Designing a nanobody against Protease II

The target is Protease II from Enterobacteriaceae, possibly just one domain of it. The site is a set of strands and adjoining loops with hydrophobic, polar and charged side chains. All structures and binding effects here come from computation, not experiment.

Target sequence: MGGMAITPDNTIMALAEDFLSRRQYGIRFRNLETGNWYPELLDNVEPSFVWANDSWTFYYVRKHPVTLLPYQVWRHAIGTPASQDKLIYEKKTIPITSACIKRPRSTM

Starting nanobody: QVQLVESGGGLVQAGGSLRLSCAASGATSIGIVDTWFRQAPGKEREFVAAVESIGGDTTYLPSVKGRFTISRDNAKNTVYLQMSSLKPEDTAVYYCGGIYLDLDDYGALEKYWGQGTQVTVSS

The two are predicted to dock like this:
Amino acid sequence: MGGMAITPDNTIMALAEDFLSRRQYGIRFRNLETGNWYPELLDNVEPSFVWANDSWTFYYVRKHPVTLLPYQVWRHAIGTPASQDKLIYEKKTIPITSACIKRPRSTM
Amino acid sequence: QVQLVESGGGLVQAGGSLRLSCAASGATSIGIVDTWFRQAPGKEREFVAAVESIGGDTTYLPSVKGRFTISRDNAKNTVYLQMSSLKPEDTAVYYCGGIYLDLDDYGALEKYWGQGTQVTVSS
């Protein structure tokens, strides 16, 4: 289990697990009032996510398929297909020769 | 970690205007959703407005729609609430908060809240 979050109104649980044994997390949702699982699966995610205060909107992080670093934040409305999720933020691609990598300053 | 600092509160006469500011510190942190809430004495905390960082989608409490405008200055990592046509009913402590992504902390996505700023609207 990679993490769990419950809506502010305590009606829905988000659960992150490695469902596909691909070393990638997937998120499923359970209705805590009925005990039933919602049908959608959010895949290729970091186990970093939060519920909005409306208890219906869910924000989650996806990894870049090559670098495996967090690069996108998406919005999901519960009970809708994952294909309808909205991209909220994406880290811009920077050419490798132009990348500025900040190194921590060492104390002598 | 993200720290949020509200400013711009004060006393204003009905019909007046104020602009609240909320500055987020933590230079590597990206605001995903910025939100203003308010709480008047003896009442529950009430959602006021929210804005998403990409696309600019906004949501407003119906009683403030048309009078309040939420906006974001990404260069300053600051969110604003422009309040106009203020009414005594708008008197409350106003809190900024939001959902933030910390790119230097393994992509942590977490909620943060400020300590609030008082807005008082006199009749």

Numbering is sequential along each chain, with no antibody scheme. Substitutions are always in the binder. Each mutant is built on and compared with the template, the best design so far.

What does E52R+L109F do? Prediction: the effect is negative, and no reliable binding pose emerges. E52 in CDR2 forms salt bridges with target R75 and K86, which arginine would likely repel. L109 in CDR3 lies against target V50, Y59, Y60 and V61, where phenylalanine may fit poorly.

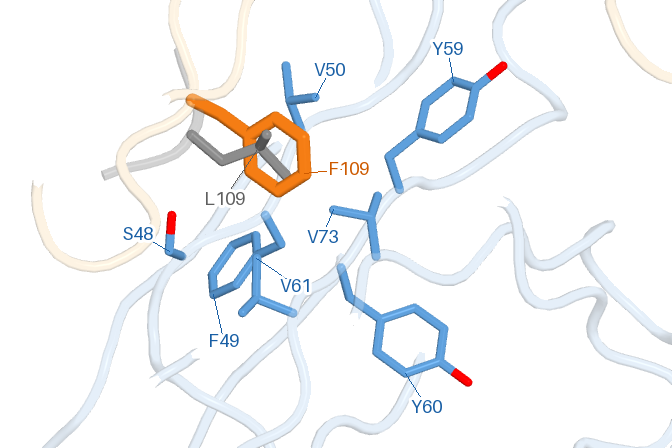
L109F near target V50, Y59 and V61, with the old side chain gray, the new one orange and target residues blue. These views use one predicted model apiece and draw its polar contacts as dashes; some don't hold up in repeat predictions, and the text doesn't count them.

How does I54R+E110G fare? Prediction: the effect is positive, and this becomes the template. Position 54 in CDR2 keeps target I88 but loses Y89, while 110 in CDR3 only grazes target V50 before and after. These contacts do not explain the gain.

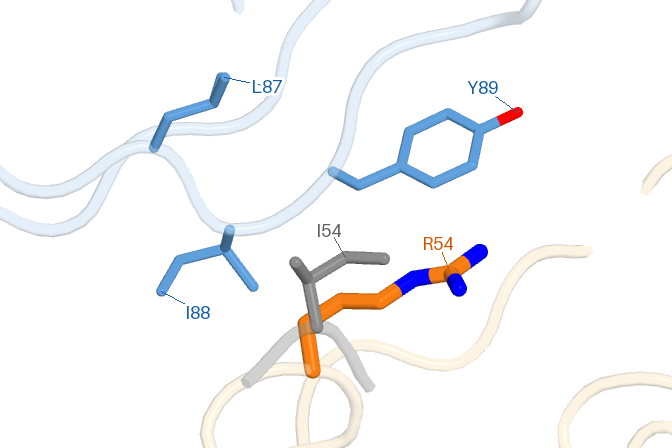
I54R beside target L87, I88 and Y89.

What about E52P+G107V? Prediction: the effect is neutral, so the template stays. Proline gives up the hydrogen bond to target Y59 and the salt bridge to R75, which binder D57 also loses. Valine in CDR3 adds packing on target V61 and P70, and binder R54 and G55 gain backbone hydrogen bonds with target R75, perhaps compensating.

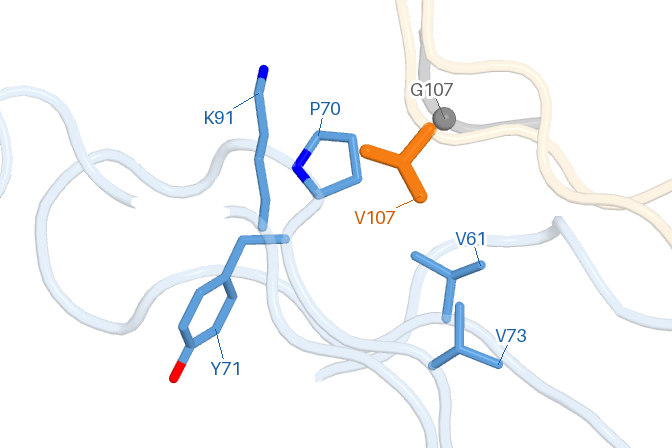
G107V with target V61 and P70.

What happens with I30L+G107I? Prediction: a strongly negative effect. Position 30 in CDR1 rests on target Y89 either way. I107 reaches target V61, P70, Y71 and K91, while binder I32 trades target V73 for I88. The contacts offer no clear reason for so large a loss.

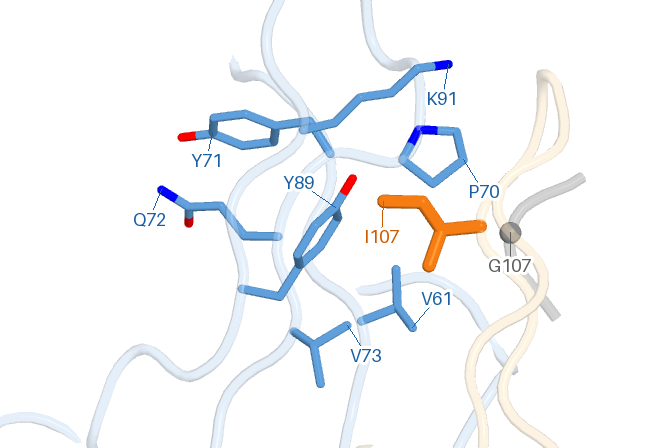
G107I among target V61, P70, Y71 and K91.

How does V33M+G107D compare? Prediction: the effect is positive, and both substitutions enter the template. Methionine in CDR1 packs on target Y59, as valine does. Where glycine hardly touches the target, D107 meets P70 and forms a salt bridge with K91. That charge pairing may help, though it is not tested alone.

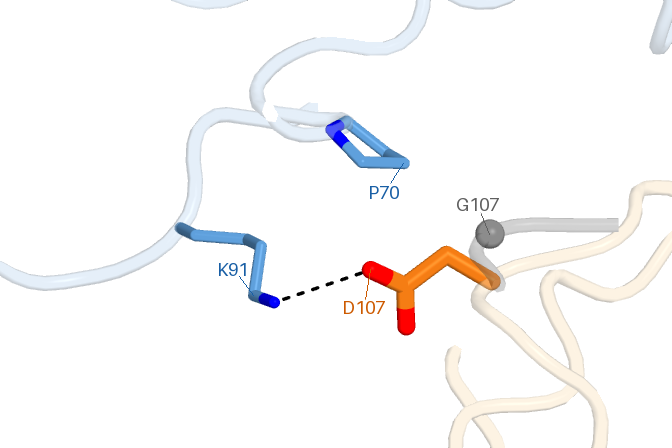
G107D next to target P70 and K91.

What follows from E52N+L101K? Prediction: the effect is strongly negative, with no dependable pose. Asparagine lacks the charge that pairs E52 with target R75 and K86. Lysine brings a charge where L101 in CDR3 covers target V73 and Y89, probably a costly place to bury one.

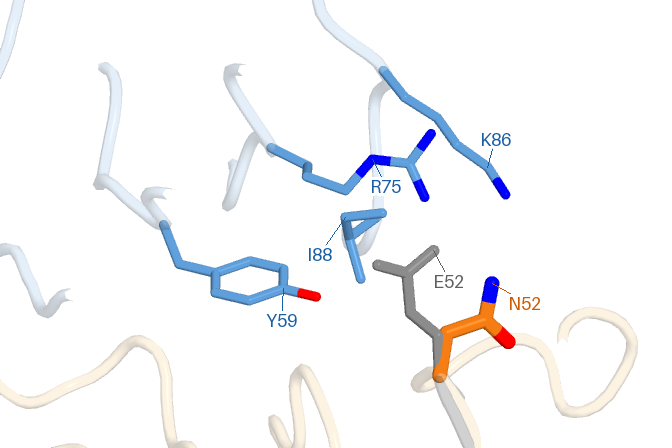
E52N, overlaid on the earlier pose, with target Y59, R75 and K86.

What does I32N+L109S bring? Prediction: here the effect is strongly negative, and the pose is uncertain. I32 in CDR1 packs against target Y59, V73 and I88, and L109 against a patch including V50 and V61. Smaller polar side chains presumably cover these greasy surfaces poorly.

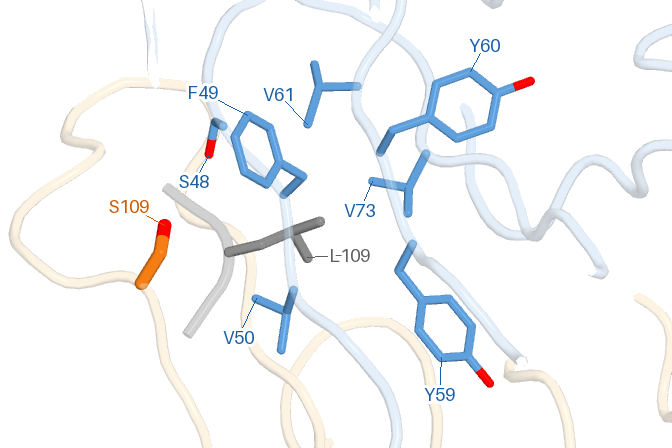
L109S with target V50, Y59, Y60 and V61.

How about I99Y+D107T? Prediction: a strongly negative effect, without a trustworthy pose. I99 in CDR3 sits against target V50, A52 and Y59, where tyrosine may be too bulky. Threonine cannot keep the salt bridge from D107 to target K91.

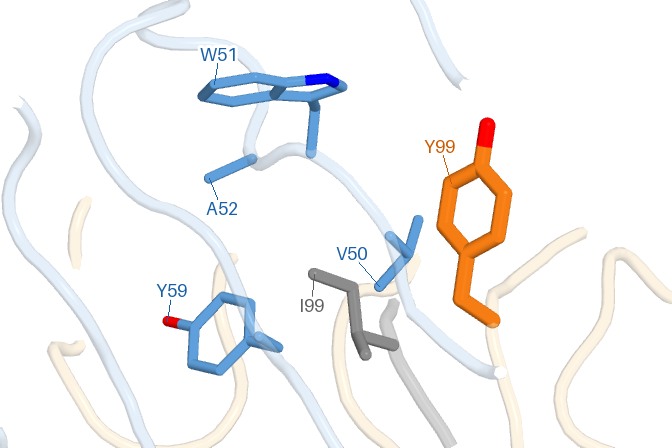
I99Y beside target V50, A52 and Y59.

What is the effect of E52D+L101I? Prediction: it is strongly negative. The shorter acid still bonds to target Y59 and R75 but misses K86 and I88. I101 merely brushes target V61 and V73, where leucine packs on V73 and Y89. Reach and branching seem to matter even between similar side chains.

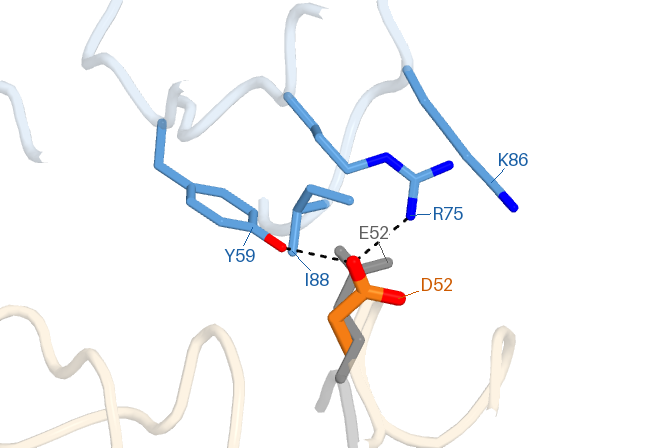
E52D with target Y59, R75, K86 and I88.

Where does D57W+K111F lead? Prediction: the effect is strongly negative, and the binder adopts a different pose. Tryptophan in CDR2 leans on target R75 but forfeits the salt bridges to R75 and K86. F111 in CDR3 swaps hydrogen bonds with target N53 and the W51 backbone for packing on S48, F49 and V61. The new packing apparently cannot repay the polar losses.

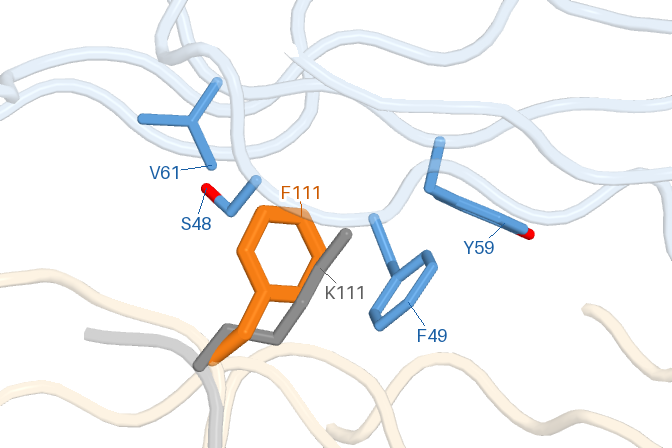
K111F near target S48, F49 and V61, with the old binder overlaid on the new pose.

What does R54L+G110L change? Prediction: the effect comes out negative. In the current template, R54 packs on target L87 and I88 and hydrogen-bonds to the L87 backbone. Leucine keeps only I88, which may explain the drop. L110 makes no lasting target contact.

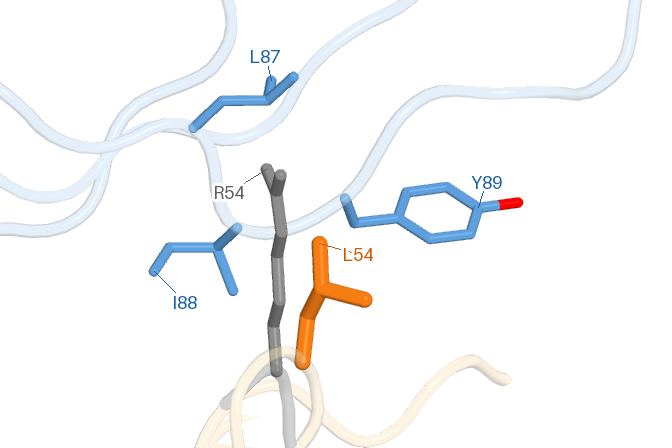
R54L against target L87, I88 and Y89.

How does R54E+K111A do? Prediction: a negative effect. Glutamate retains target I88 but loses L87. Alanine drops the hydrogen bonds to target W51 and N53 and only skims V50. Either loss could contribute.

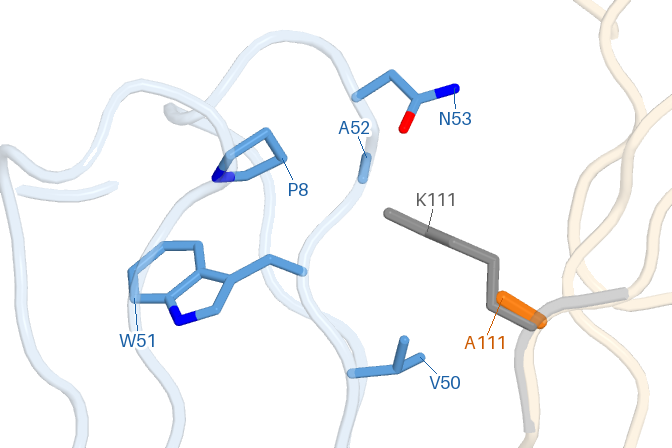
K111A near target V50, W51 and N53.

What comes of I30L+R54M? Prediction: the effect is negative. L30 preserves the contact with target Y89. Methionine is long and flexible like arginine and still meets target I88, but its side chain cannot donate a hydrogen bond to the L87 backbone. Length alone may not suffice.

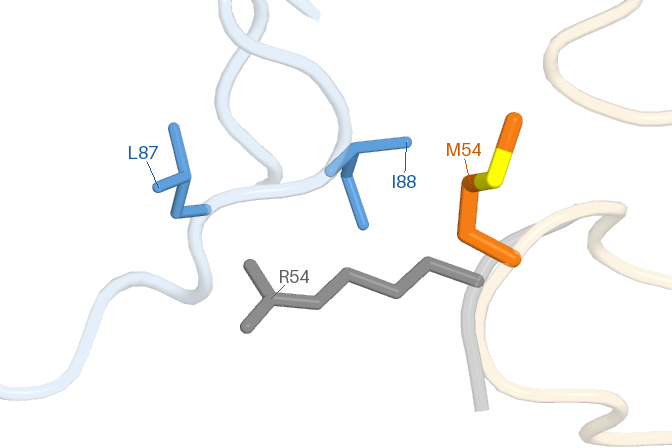
R54M beside target L87 and I88.

What about Y106W+K111Q? Prediction: the effect is positive, making this the template. Tyrosine in CDR3 scarcely reaches target P70, whereas tryptophan spreads over V61, P70, Y71, Q72, Y89 and K91 and adds a backbone hydrogen bond with S48. Binder L103 also gains target Y89. This broad packing plausibly outweighs the costs: Q111 loses the hydrogen bonds of lysine, and binder D107 leaves target K91 for the like-charged E46.

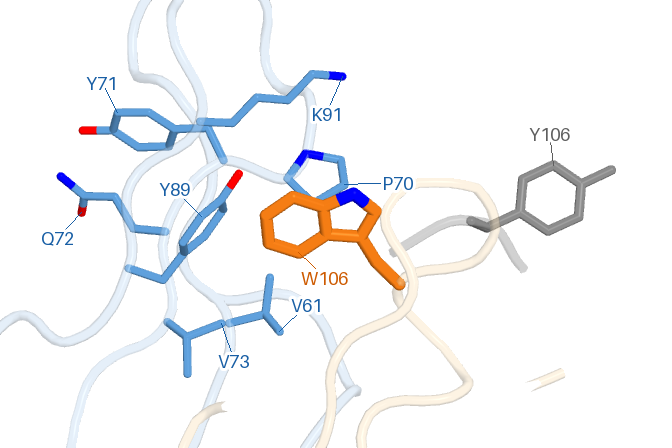
Y106W among target V61, P70, Y71, Q72, Y89 and K91.

What happens with I32A+L103Y? Prediction: the effect proves strongly negative. Alanine keeps target Y59 but loses V73 and I88, and tyrosine in CDR3 loosens the contact with target Y89. The bonds from binder E52 to target Y59 and binder D57 to target R75 also disappear, suggesting that the packing supports neighboring polar contacts.

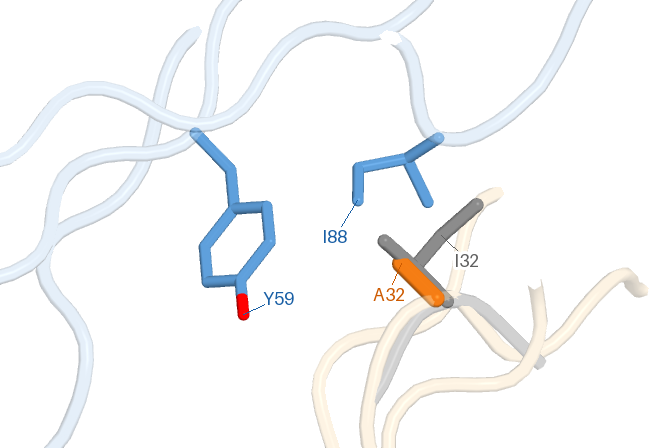
I32A with target Y59 and I88, the old binder overlaid on the new pose.

How does L101K+D107A fare? Prediction: a strongly negative effect. Alanine removes the like-charge pairing with target E46 and gains a backbone hydrogen bond with S48. However, K101 keeps only target V73, losing Y89, and binder W106 loses target S48 and V61. A charge on this hydrophobic patch is a plausible cause.

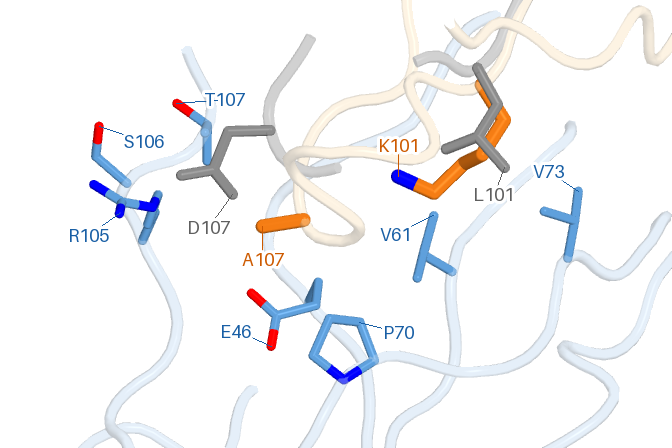
D107A+L101K near target E46, V61, P70 and V73, with the old binder overlaid on the new pose.

What does R54I+W106Y do? Prediction: the effect is negative. Isoleucine keeps target I88 but loses a backbone hydrogen bond, made with K86 in this template. Tyrosine shrinks the broad contact at 106 to a light touch on target P70. Binder D107 regains its salt bridge with target K91, apparently too little to compensate.

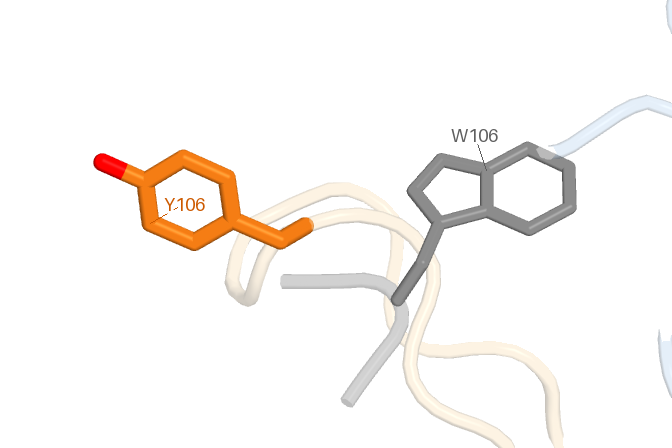
W106Y, with the old binder overlaid on the new pose and no target residue near enough to draw.

The best design carries V33M+I54R+Y106W+G107D+E110G+K111Q. It is predicted to bind far better than the starting nanobody, with a confidently modelled interface.

Final sequence: QVQLVESGGGLVQAGGSLRLSCAASGATSIGIMDTWFRQAPGKEREFVAAVESRGGDTTYLPSVKGRFTISRDNAKNTVYLQMSSLKPEDTAVYYCGGIYLDLDDWDALGQYWGQGTQVTVSS

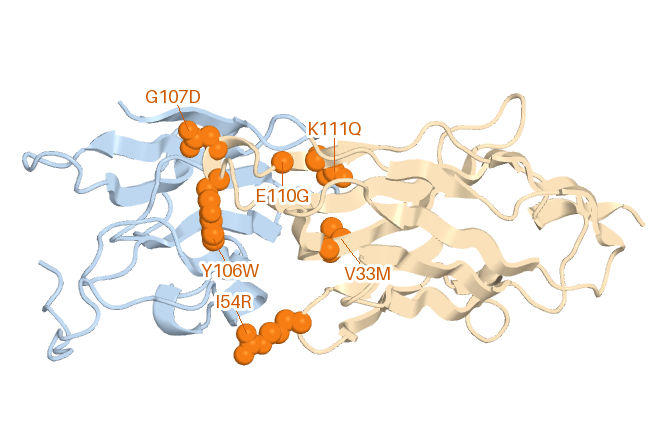
The final complex, with the target pale blue, the binder pale orange and side chains that differ from the start as orange spheres.

What does this target want? Substitutions came in pairs, so individual roles are inferred. The predictions favor aliphatic binder side chains over the target's strands: I32 on Y59, V73 and I88, I99 on V50, A52 and Y59, L101 on V73 and Y89, and L109 near V50. They also favor tryptophan at binder position 106, covering the target surface around P70 and Y71.

Facing target R75 and K86, the predictions favor acidic E52 and D57, although proline at 52 is tolerated alongside G107V. At binder position 54 they favor arginine, which combines packing on target I88 with hydrogen bonding in that strand. Aspartate at 107 is retained, but neither its salt bridge nor the hydrogen bonds of K111 appear essential once W106 is present.

The changes to avoid are those seen in mutants with poorer predictions: small or polar residues at 32 and 109, lysine or isoleucine at 101, aromatic rings at 57, 99, 103, 109 or 111, and arginine, asparagine or aspartate at 52. Extra contacts alone do not ensure a better prediction.